The target is a carboxymuconolactone decarboxylase from Bacteroidota.

Target sequence: MKFIKHTTETAPEKSKELLKKVLNKFGFIPNQDKILAISPSIYQAYNQSFDLFLGKSSLGLLEGQIVIMTASYENNSPYCMAVHTWGMEMTKVPKDVIESLRNGNPIADSRLEMLRDFTKKLMMNKGHLDEKILSAFFDTGFTQENVIEIIGGISAKTISNYVNVIAKTEVDEIMEKYKWEK

Starting binder sequence: DDEDVVEIEIENKKGKTLKFYADVEELLKAVRKAIYNGENASLPEVKKGERVFFYTLEDDYVVLVRDEKEKGFYIELDEEEMEDFLDYVEELLQ

This is the structural model for those sequences.
Amino acid sequence: MKFIKHTTETAPEKSKELLKKVLNKFGFIPNQDKILAISPSIYQAYNQSFDLFLGKSSLGLLEGQIVIMTASYENNSPYCMAVHTWGMEMTKVPKDVIESLRNGNPIADSRLEMLRDFTKKLMMNKGHLDEKILSAFFDTGFTQENVIEIIGGISAKTISNYVNVIAKTEVDEIMEKYKWEK
Amino acid sequence: DDEDVVEIEIENKKGKTLKFYADVEELLKAVRKAIYNGENASLPEVKKGERVFFYTLEDDYVVLVRDEKEKGFYIELDEEEMEDFLDYVEELLQ
């Protein structure tokens, strides 16, 4: 049984405005958004939390993308891995960082690797981190605000990771070369 | 000079084509932004319902046209093709 993929004409009224914003921003509606539109409240919550995390957090854009890719890798979401690879290409993230994230391997830069590893451990242990892990993270220069923001990023990404996995969301044609599987 | 809208056709080396309408001055700005700044760009709407987007990737570019039925069409251009396109657009303003 396939999940409904809405258009700007078929969607619930409150989702139509959100779909039109995405269409104006990207020039197309990503397949994920067509499915998220089934639930206007969750589609809105996802957009707001993702935009706040990536655009307004005290992490930088590169750091936020590392959190998002780490979460998508750990949740084994092929759609999310593809779309965020495309996003990292557009924002000129170094190829070696992209390859490390796509393969689940350590990043060469030690600060960025601390972020990747901390995000992974946070997800694997469901927040139950010993003080040595927290201390190492803070000693690298990250803050308590960053910890809360990472949890926010993981939370937002879990919505899309799970939706895309359960709905078996197809990768958009424009992103085909970024297809991913573990 | 304010209404200098032209139908643009791009063809890549693989024989794929894309057509859209554009204000030539706005098109030149978008193409220069993509090539020289490495930044994504979009055109203002000149044909009702049609939007045009330029995406910069590491080694190539994507031009995406969304038509009035909200369907998207795209073409990939390498660096040489995009530079040739820039030359074409510059000649349109002469």

All structures here are computer models, and every effect on binding is predicted from them rather than measured.

The first variant is F53L. The binder's F53 sits on its fourth strand and rests against the target's F26 and G27. If F53L is introduced, binding is predicted to weaken sharply. The complex can no longer be modelled reliably, so the new contacts are unknown. Leucine is still hydrophobic, but it may be a poor stand-in for a broad, flat ring.

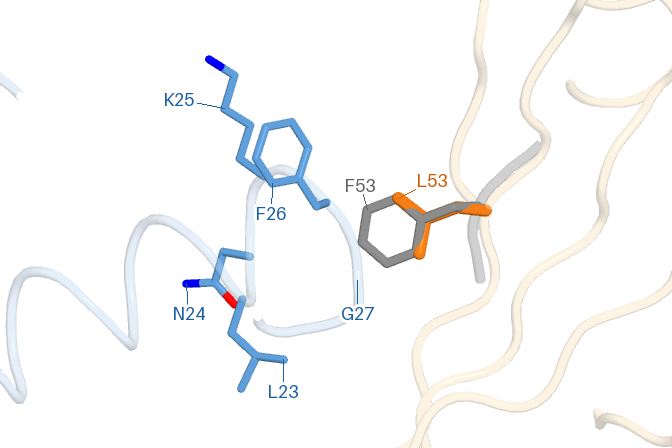
F53L beside target residues L23 to G27, with the old side chain gray, the new one orange and the target's residues blue. Here and below, any dashes link polar atoms that lie close in one sampled model; the text counts only contacts that most of the models share.

On the sixth strand, E70R replaces a glutamate that hydrogen-bonds to the target's T8 and touches L23. Swapped into the current lead, still the starting design, it is predicted to impair binding. The binder's placement becomes uncertain. Arginine reverses the charge and cannot accept a hydrogen bond as glutamate does, which may cost the link to T8.

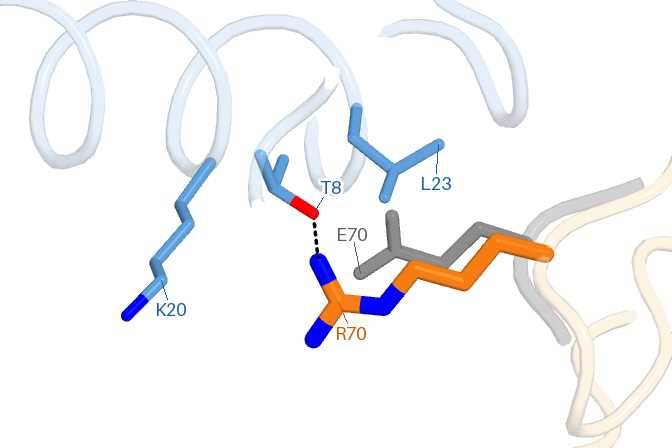
E70R with the target's T8, K20 and L23.

L64N changes a fifth-strand leucine that lies against the target's G27 and F28. Predicted affinity drops steeply, and no dependable model of the complex emerges. A polar amide is probably a poor partner for the nonpolar surface that leucine covers.

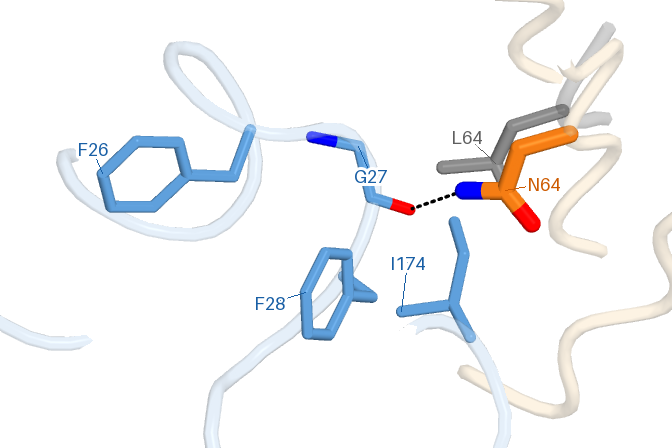
L64N with the target's F26, G27, F28 and I174.

L57K alters a binder loop residue that only grazes the target's W86, E89, M90, K92 and Y178. In this mutant, predicted binding is greatly diminished. There is no trustworthy structure to inspect, but a charged side chain might sit badly near the largely nonpolar W86 and M90, or near the positive K92.

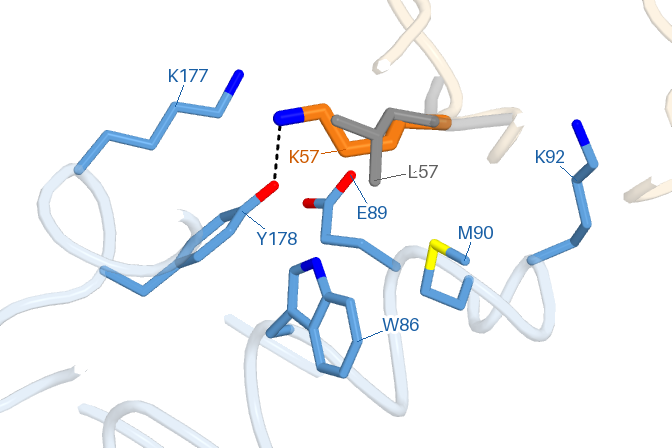
L57K with the target's W86, E89, M90, K92, K177 and Y178.

F53A cuts the ring that covers the target's F26 and G27 down to a methyl group. With this substitution, binding is expected to weaken a great deal. As with leucine, the model cannot settle on an arrangement, and the missing aromatic surface is a plausible cause of both results.

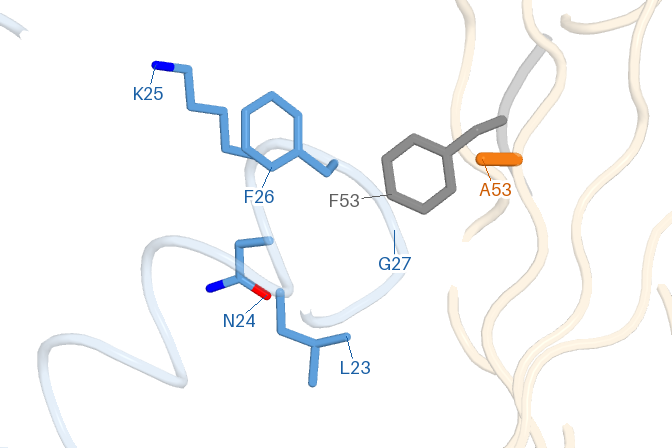
F53A with target residues L23 to G27.

L57I swaps the loop leucine that brushes the target's W86 and its neighbours for an isomer. Placed in the current lead, it impairs predicted binding, though less than lysine does. The bound structure is again uncertain. Isoleucine is just as greasy but branches closer to the backbone, so this loop may be sensitive to shape as well as polarity.

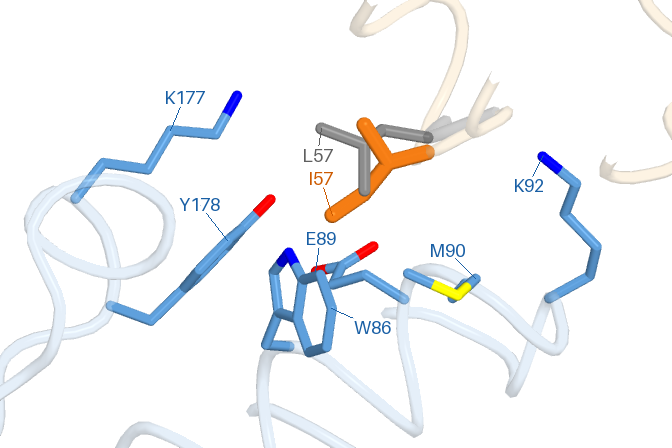
L57I with the target's W86, E89, M90, K92, K177 and Y178.

Y74F removes the hydroxyl from a sixth-strand tyrosine that leans on the target's E173 and I174. Computed affinity rises substantially, and this variant becomes the current lead. F74 touches the same residues, so the contacts alone do not explain the gain. One possibility is that the hydroxyl was partly shielded from water without a hydrogen bond to compensate, a cost phenylalanine avoids.

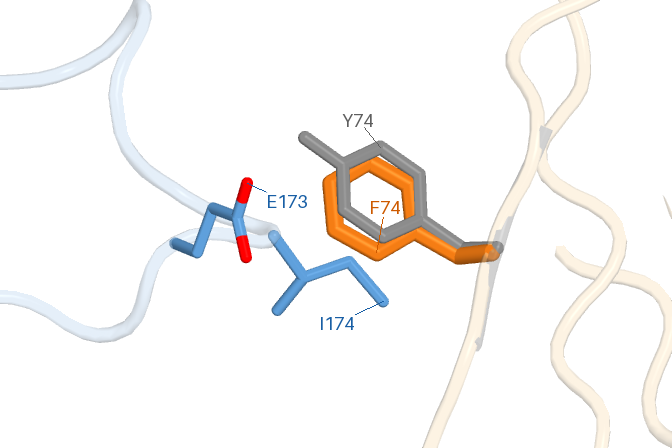
Y74F with the target's E173 and I174.

G72S adds a side chain on the same strand, where glycine has no consistent contact with the target. The mutant's predicted binding is enhanced, and the current lead now carries Y74F+G72S. S72 forms a hydrogen bond to the backbone of the target's G27. Serine is probably small enough to fit the gap while giving that backbone a polar partner.

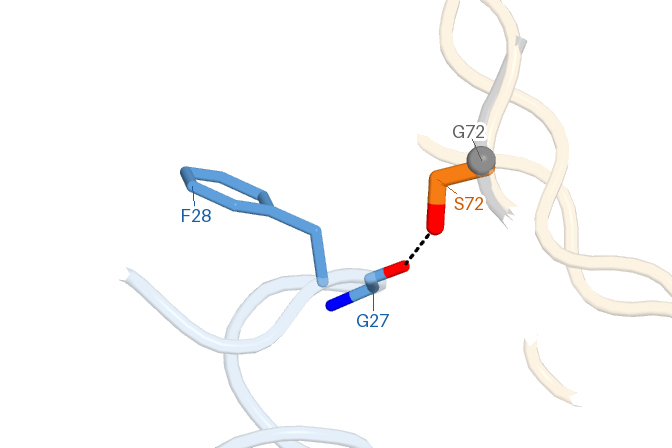
G72S with the target's G27 and F28.

F74M trades the ring against the target's E173 and I174 for a flexible chain. If it is introduced, binding is predicted to weaken. M74 reaches both residues, while the binder's K16 gains a salt bridge to E173 and its L57 settles against the target's W86. However, the binder's T56 and E58 lose their hydrogen bonds to the target's K92 and E89, respectively. A rigid ring may hold the whole binder in better register.

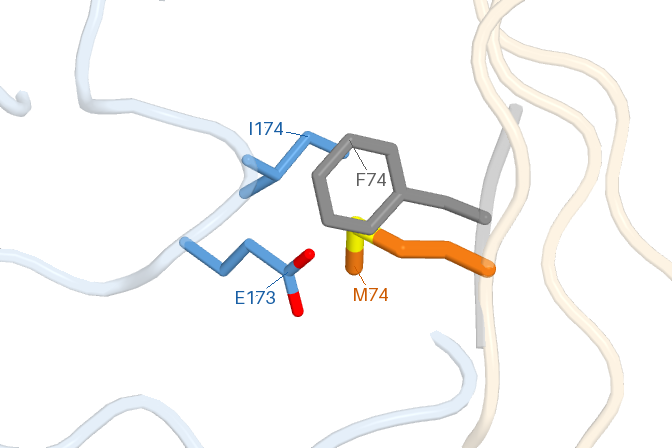
F74M with the target's E173 and I174.

Y55E replaces a fourth-strand tyrosine that hydrogen-bonds to the backbone of the target's F26 and lies against W86 and M90. Swapped into the current lead, it severely impairs modelled binding. E55 only skims the target's F26, W86 and I174. The binder's F53 picks up contact with the target's N24, but its T56 loses a backbone hydrogen bond to K92 and its R66 leaves G27. Glutamate likely fails to fill this hydrophobic site and brings an unwelcome charge into it.

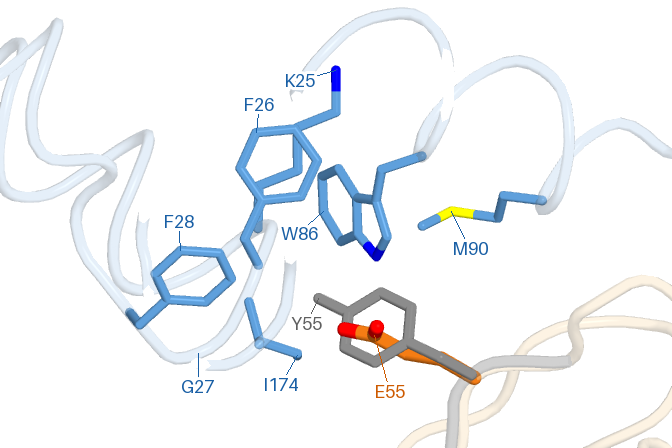
Y55E with target residues K25 to F28, W86, M90 and I174.

F53W enlarges the ring over the target's F26 and G27. Predicted affinity is essentially flat, so the current lead keeps phenylalanine. W53 retains those contacts, touches the target's K25 and hydrogen-bonds to its backbone. Meanwhile, a backbone hydrogen bond to the target's K92 passes from the binder's G38 to its L57. Alongside the leucine and alanine results, this suggests that an aromatic face is what counts, and that extra size adds little.

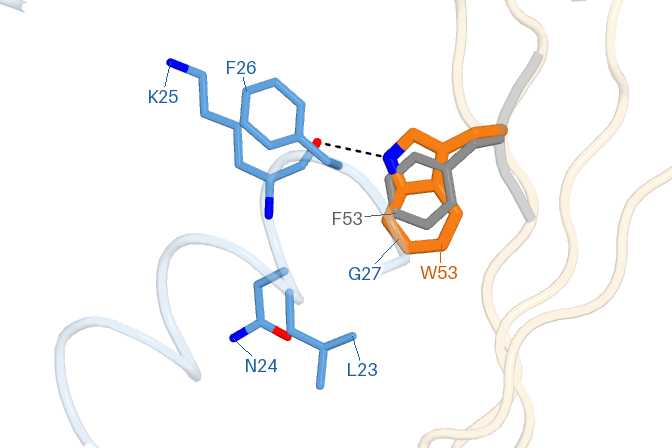
F53W with target residues L23 to G27.

T56Y changes a fourth-strand threonine that hydrogen-bonds to the target's K92 through both backbone and side chain. Predicted binding is diminished in this mutant. Y56 loses those bonds and makes only glancing contact with the target's M90 and K92. The binder's L57 gains contact with W86, but its E58 loses a backbone hydrogen bond to the target's E89. Tyrosine seems too bulky to keep threonine's close polar fit.

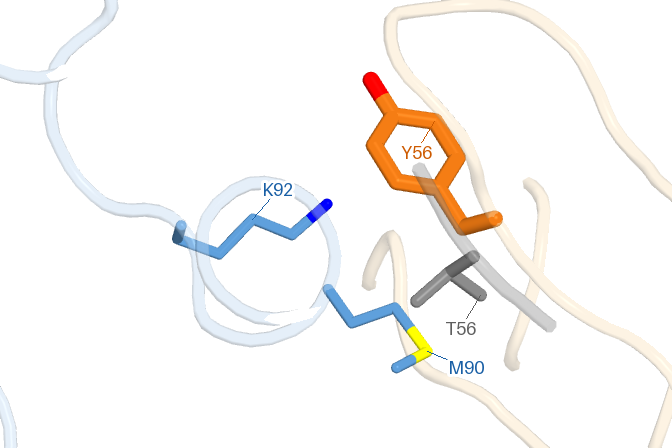
T56Y with the target's M90 and K92.

L64E puts an acid in place of the leucine covering the target's G27 and F28. With it in the binder, binding is expected to become much weaker. The model gives no reliable placement. Both a neutral amide and a charged group fare badly here, which suggests that this patch needs a nonpolar cover.

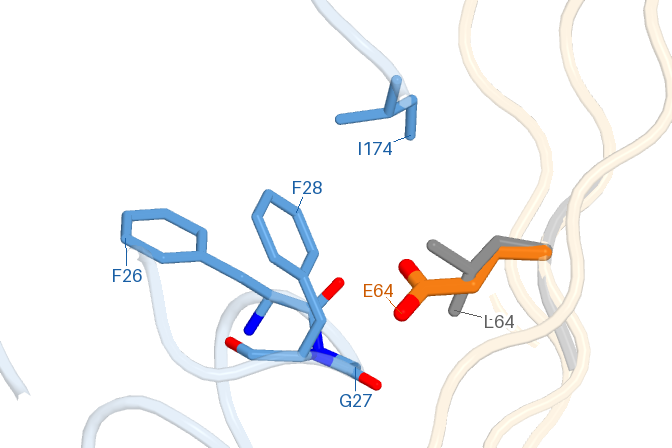
L64E laid onto the earlier design's pose, with the target's F26, G27, F28 and I174.

Y55W offers a larger aromatic in place of the tyrosine that bonds to the target's F26 backbone and touches W86 and M90. In the current lead, the substitution impairs predicted binding, though less than glutamate does. W55 contacts F26 and M90 but gives up the hydrogen bond and the contact with W86. The site appears to reward tyrosine's particular pairing of a ring with a hydroxyl at its tip.

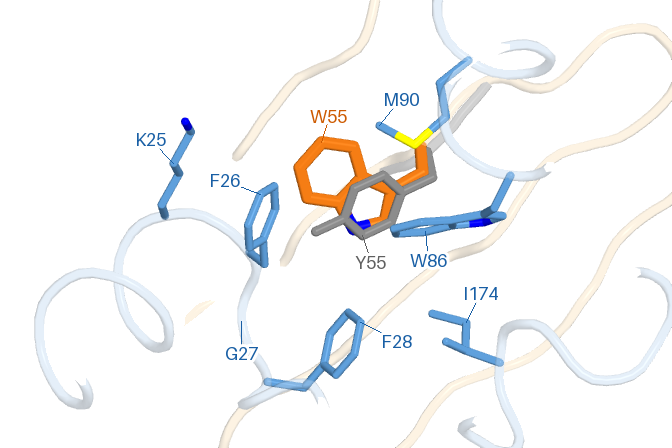
Y55W with target residues K25 to F28, W86, M90 and I174.

F74A strips away the ring that meets the target's E173 and I174. Computed affinity falls a long way. A74 scarcely reaches I174, and the backbone hydrogen bond to the target's K92 moves from the binder's G38 to its L57. The order of phenylalanine, then methionine, then alanine suggests that this position needs nonpolar bulk, preferably a ring.

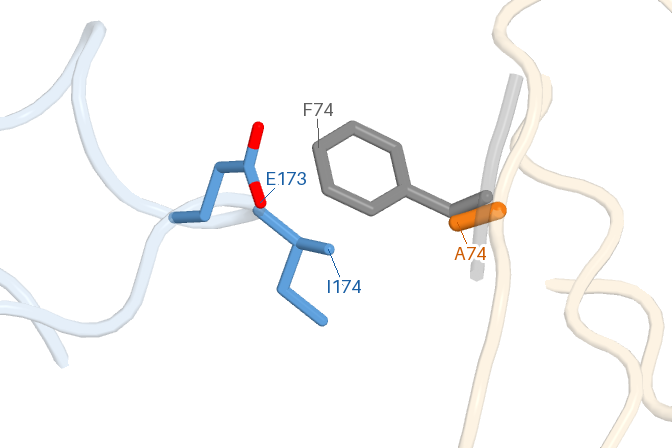
F74A with the target's E173 and I174.

E58L replaces a loop glutamate that touches the target's K95 and makes a backbone hydrogen bond to E89, while holding its own negative charge close to that acid. The mutant shows enhanced predicted binding, making Y74F+G72S+E58L the current lead. L58 keeps the backbone bond and nestles against E89, K92 and K95. It probably removes a repulsion and makes use of the nonpolar stems of these charged side chains. The gain comes even though the binder's D60 now sits near E89, another pairing of like charges.

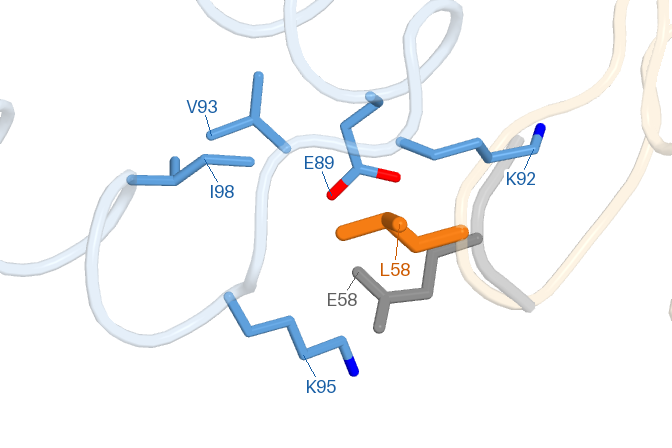
E58L with the target's E89, K92, V93, K95 and I98.

V62A shrinks a fifth-strand valine that rests on the target's I174. If it is introduced, binding is predicted to stay about the same, and the substitution is not carried forward. A62 still touches I174, and the binder's Y55 now reaches it too, perhaps making up for the lost bulk.

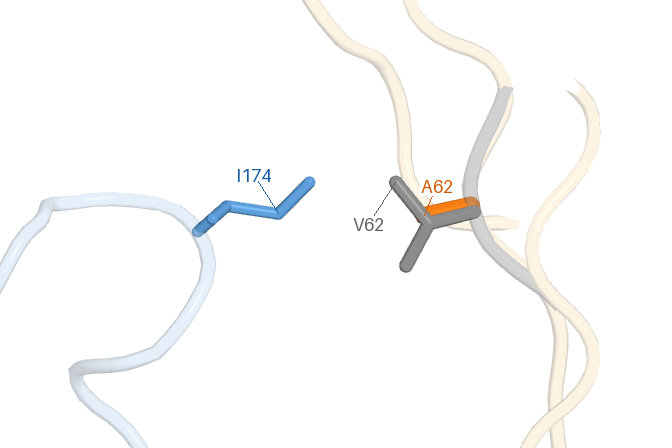
V62A with the target's I174.

F53P puts proline in place of the aromatic ring against the target's F26 and G27. Swapped into the current lead, it strongly impairs predicted binding. P53 hardly meets either residue. Farther away, the binder's L58 loses its backbone bond to the target's E89 and its contact with K92, and the binder's D60 moves away from E89. Proline lacks an aromatic face and has no backbone NH for strand pairing, so it may also distort the sheet.

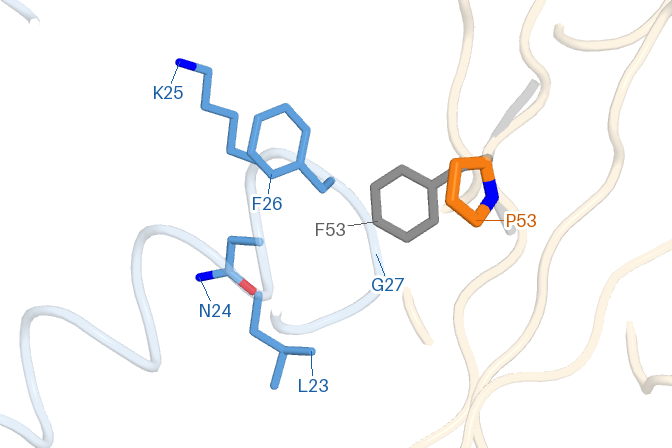
F53P with target residues L23 to G27.

The best design overall is Y74F+G72S+E58L. It is predicted to bind far better than the starting design, and its interface is modelled with confidence.

Final binder sequence: DDEDVVEIEIENKKGKTLKFYADVEELLKAVRKAIYNGENASLPEVKKGERVFFYTLLDDYVVLVRDEKEKSFFIELDEEEMEDFLDYVEELLQ

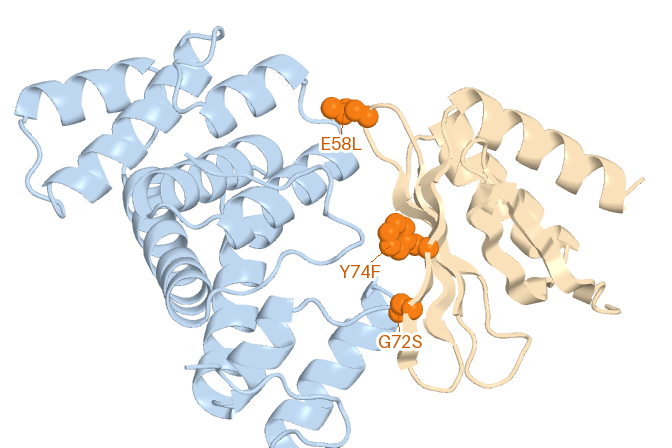
The final complex, with the target pale blue, the binder pale orange and the side chains that differ from the start as orange spheres.

Around the target's F26, G27 and F28, the predictions favor nonpolar cover with well-placed hydrogen bonds. That means phenylalanine or tryptophan at binder position 53, leucine at 64 and serine at 72 to reach the G27 backbone. Tyrosine at 55 links the F26 backbone to the target's W86 and M90. Against the target's E173 and I174, phenylalanine is the preferred residue at binder position 74, while 62 accepts valine or alanine.

Along the target's E89, K92 and K95, the predictions favor a compact hydrogen-bonding threonine at binder position 56, followed by leucines at 57 and 58. Glutamate at 70 is preferred over arginine beside the target's T8. The binder's D59 and D60 form modelled salt bridges to K95 and K177, and its R66 meets L23, N24 and G27, but no variant tests those three positions.

The largest predicted losses come from removing the aromatic ring at binder positions 53, 55 or 74, placing a polar group at 64, or putting lysine at 57. Tyrosine at 56, isoleucine at 57, tryptophan at 55 and methionine at 74 are also disfavored, which suggests that a hydrophobic side chain helps here only when its shape fits.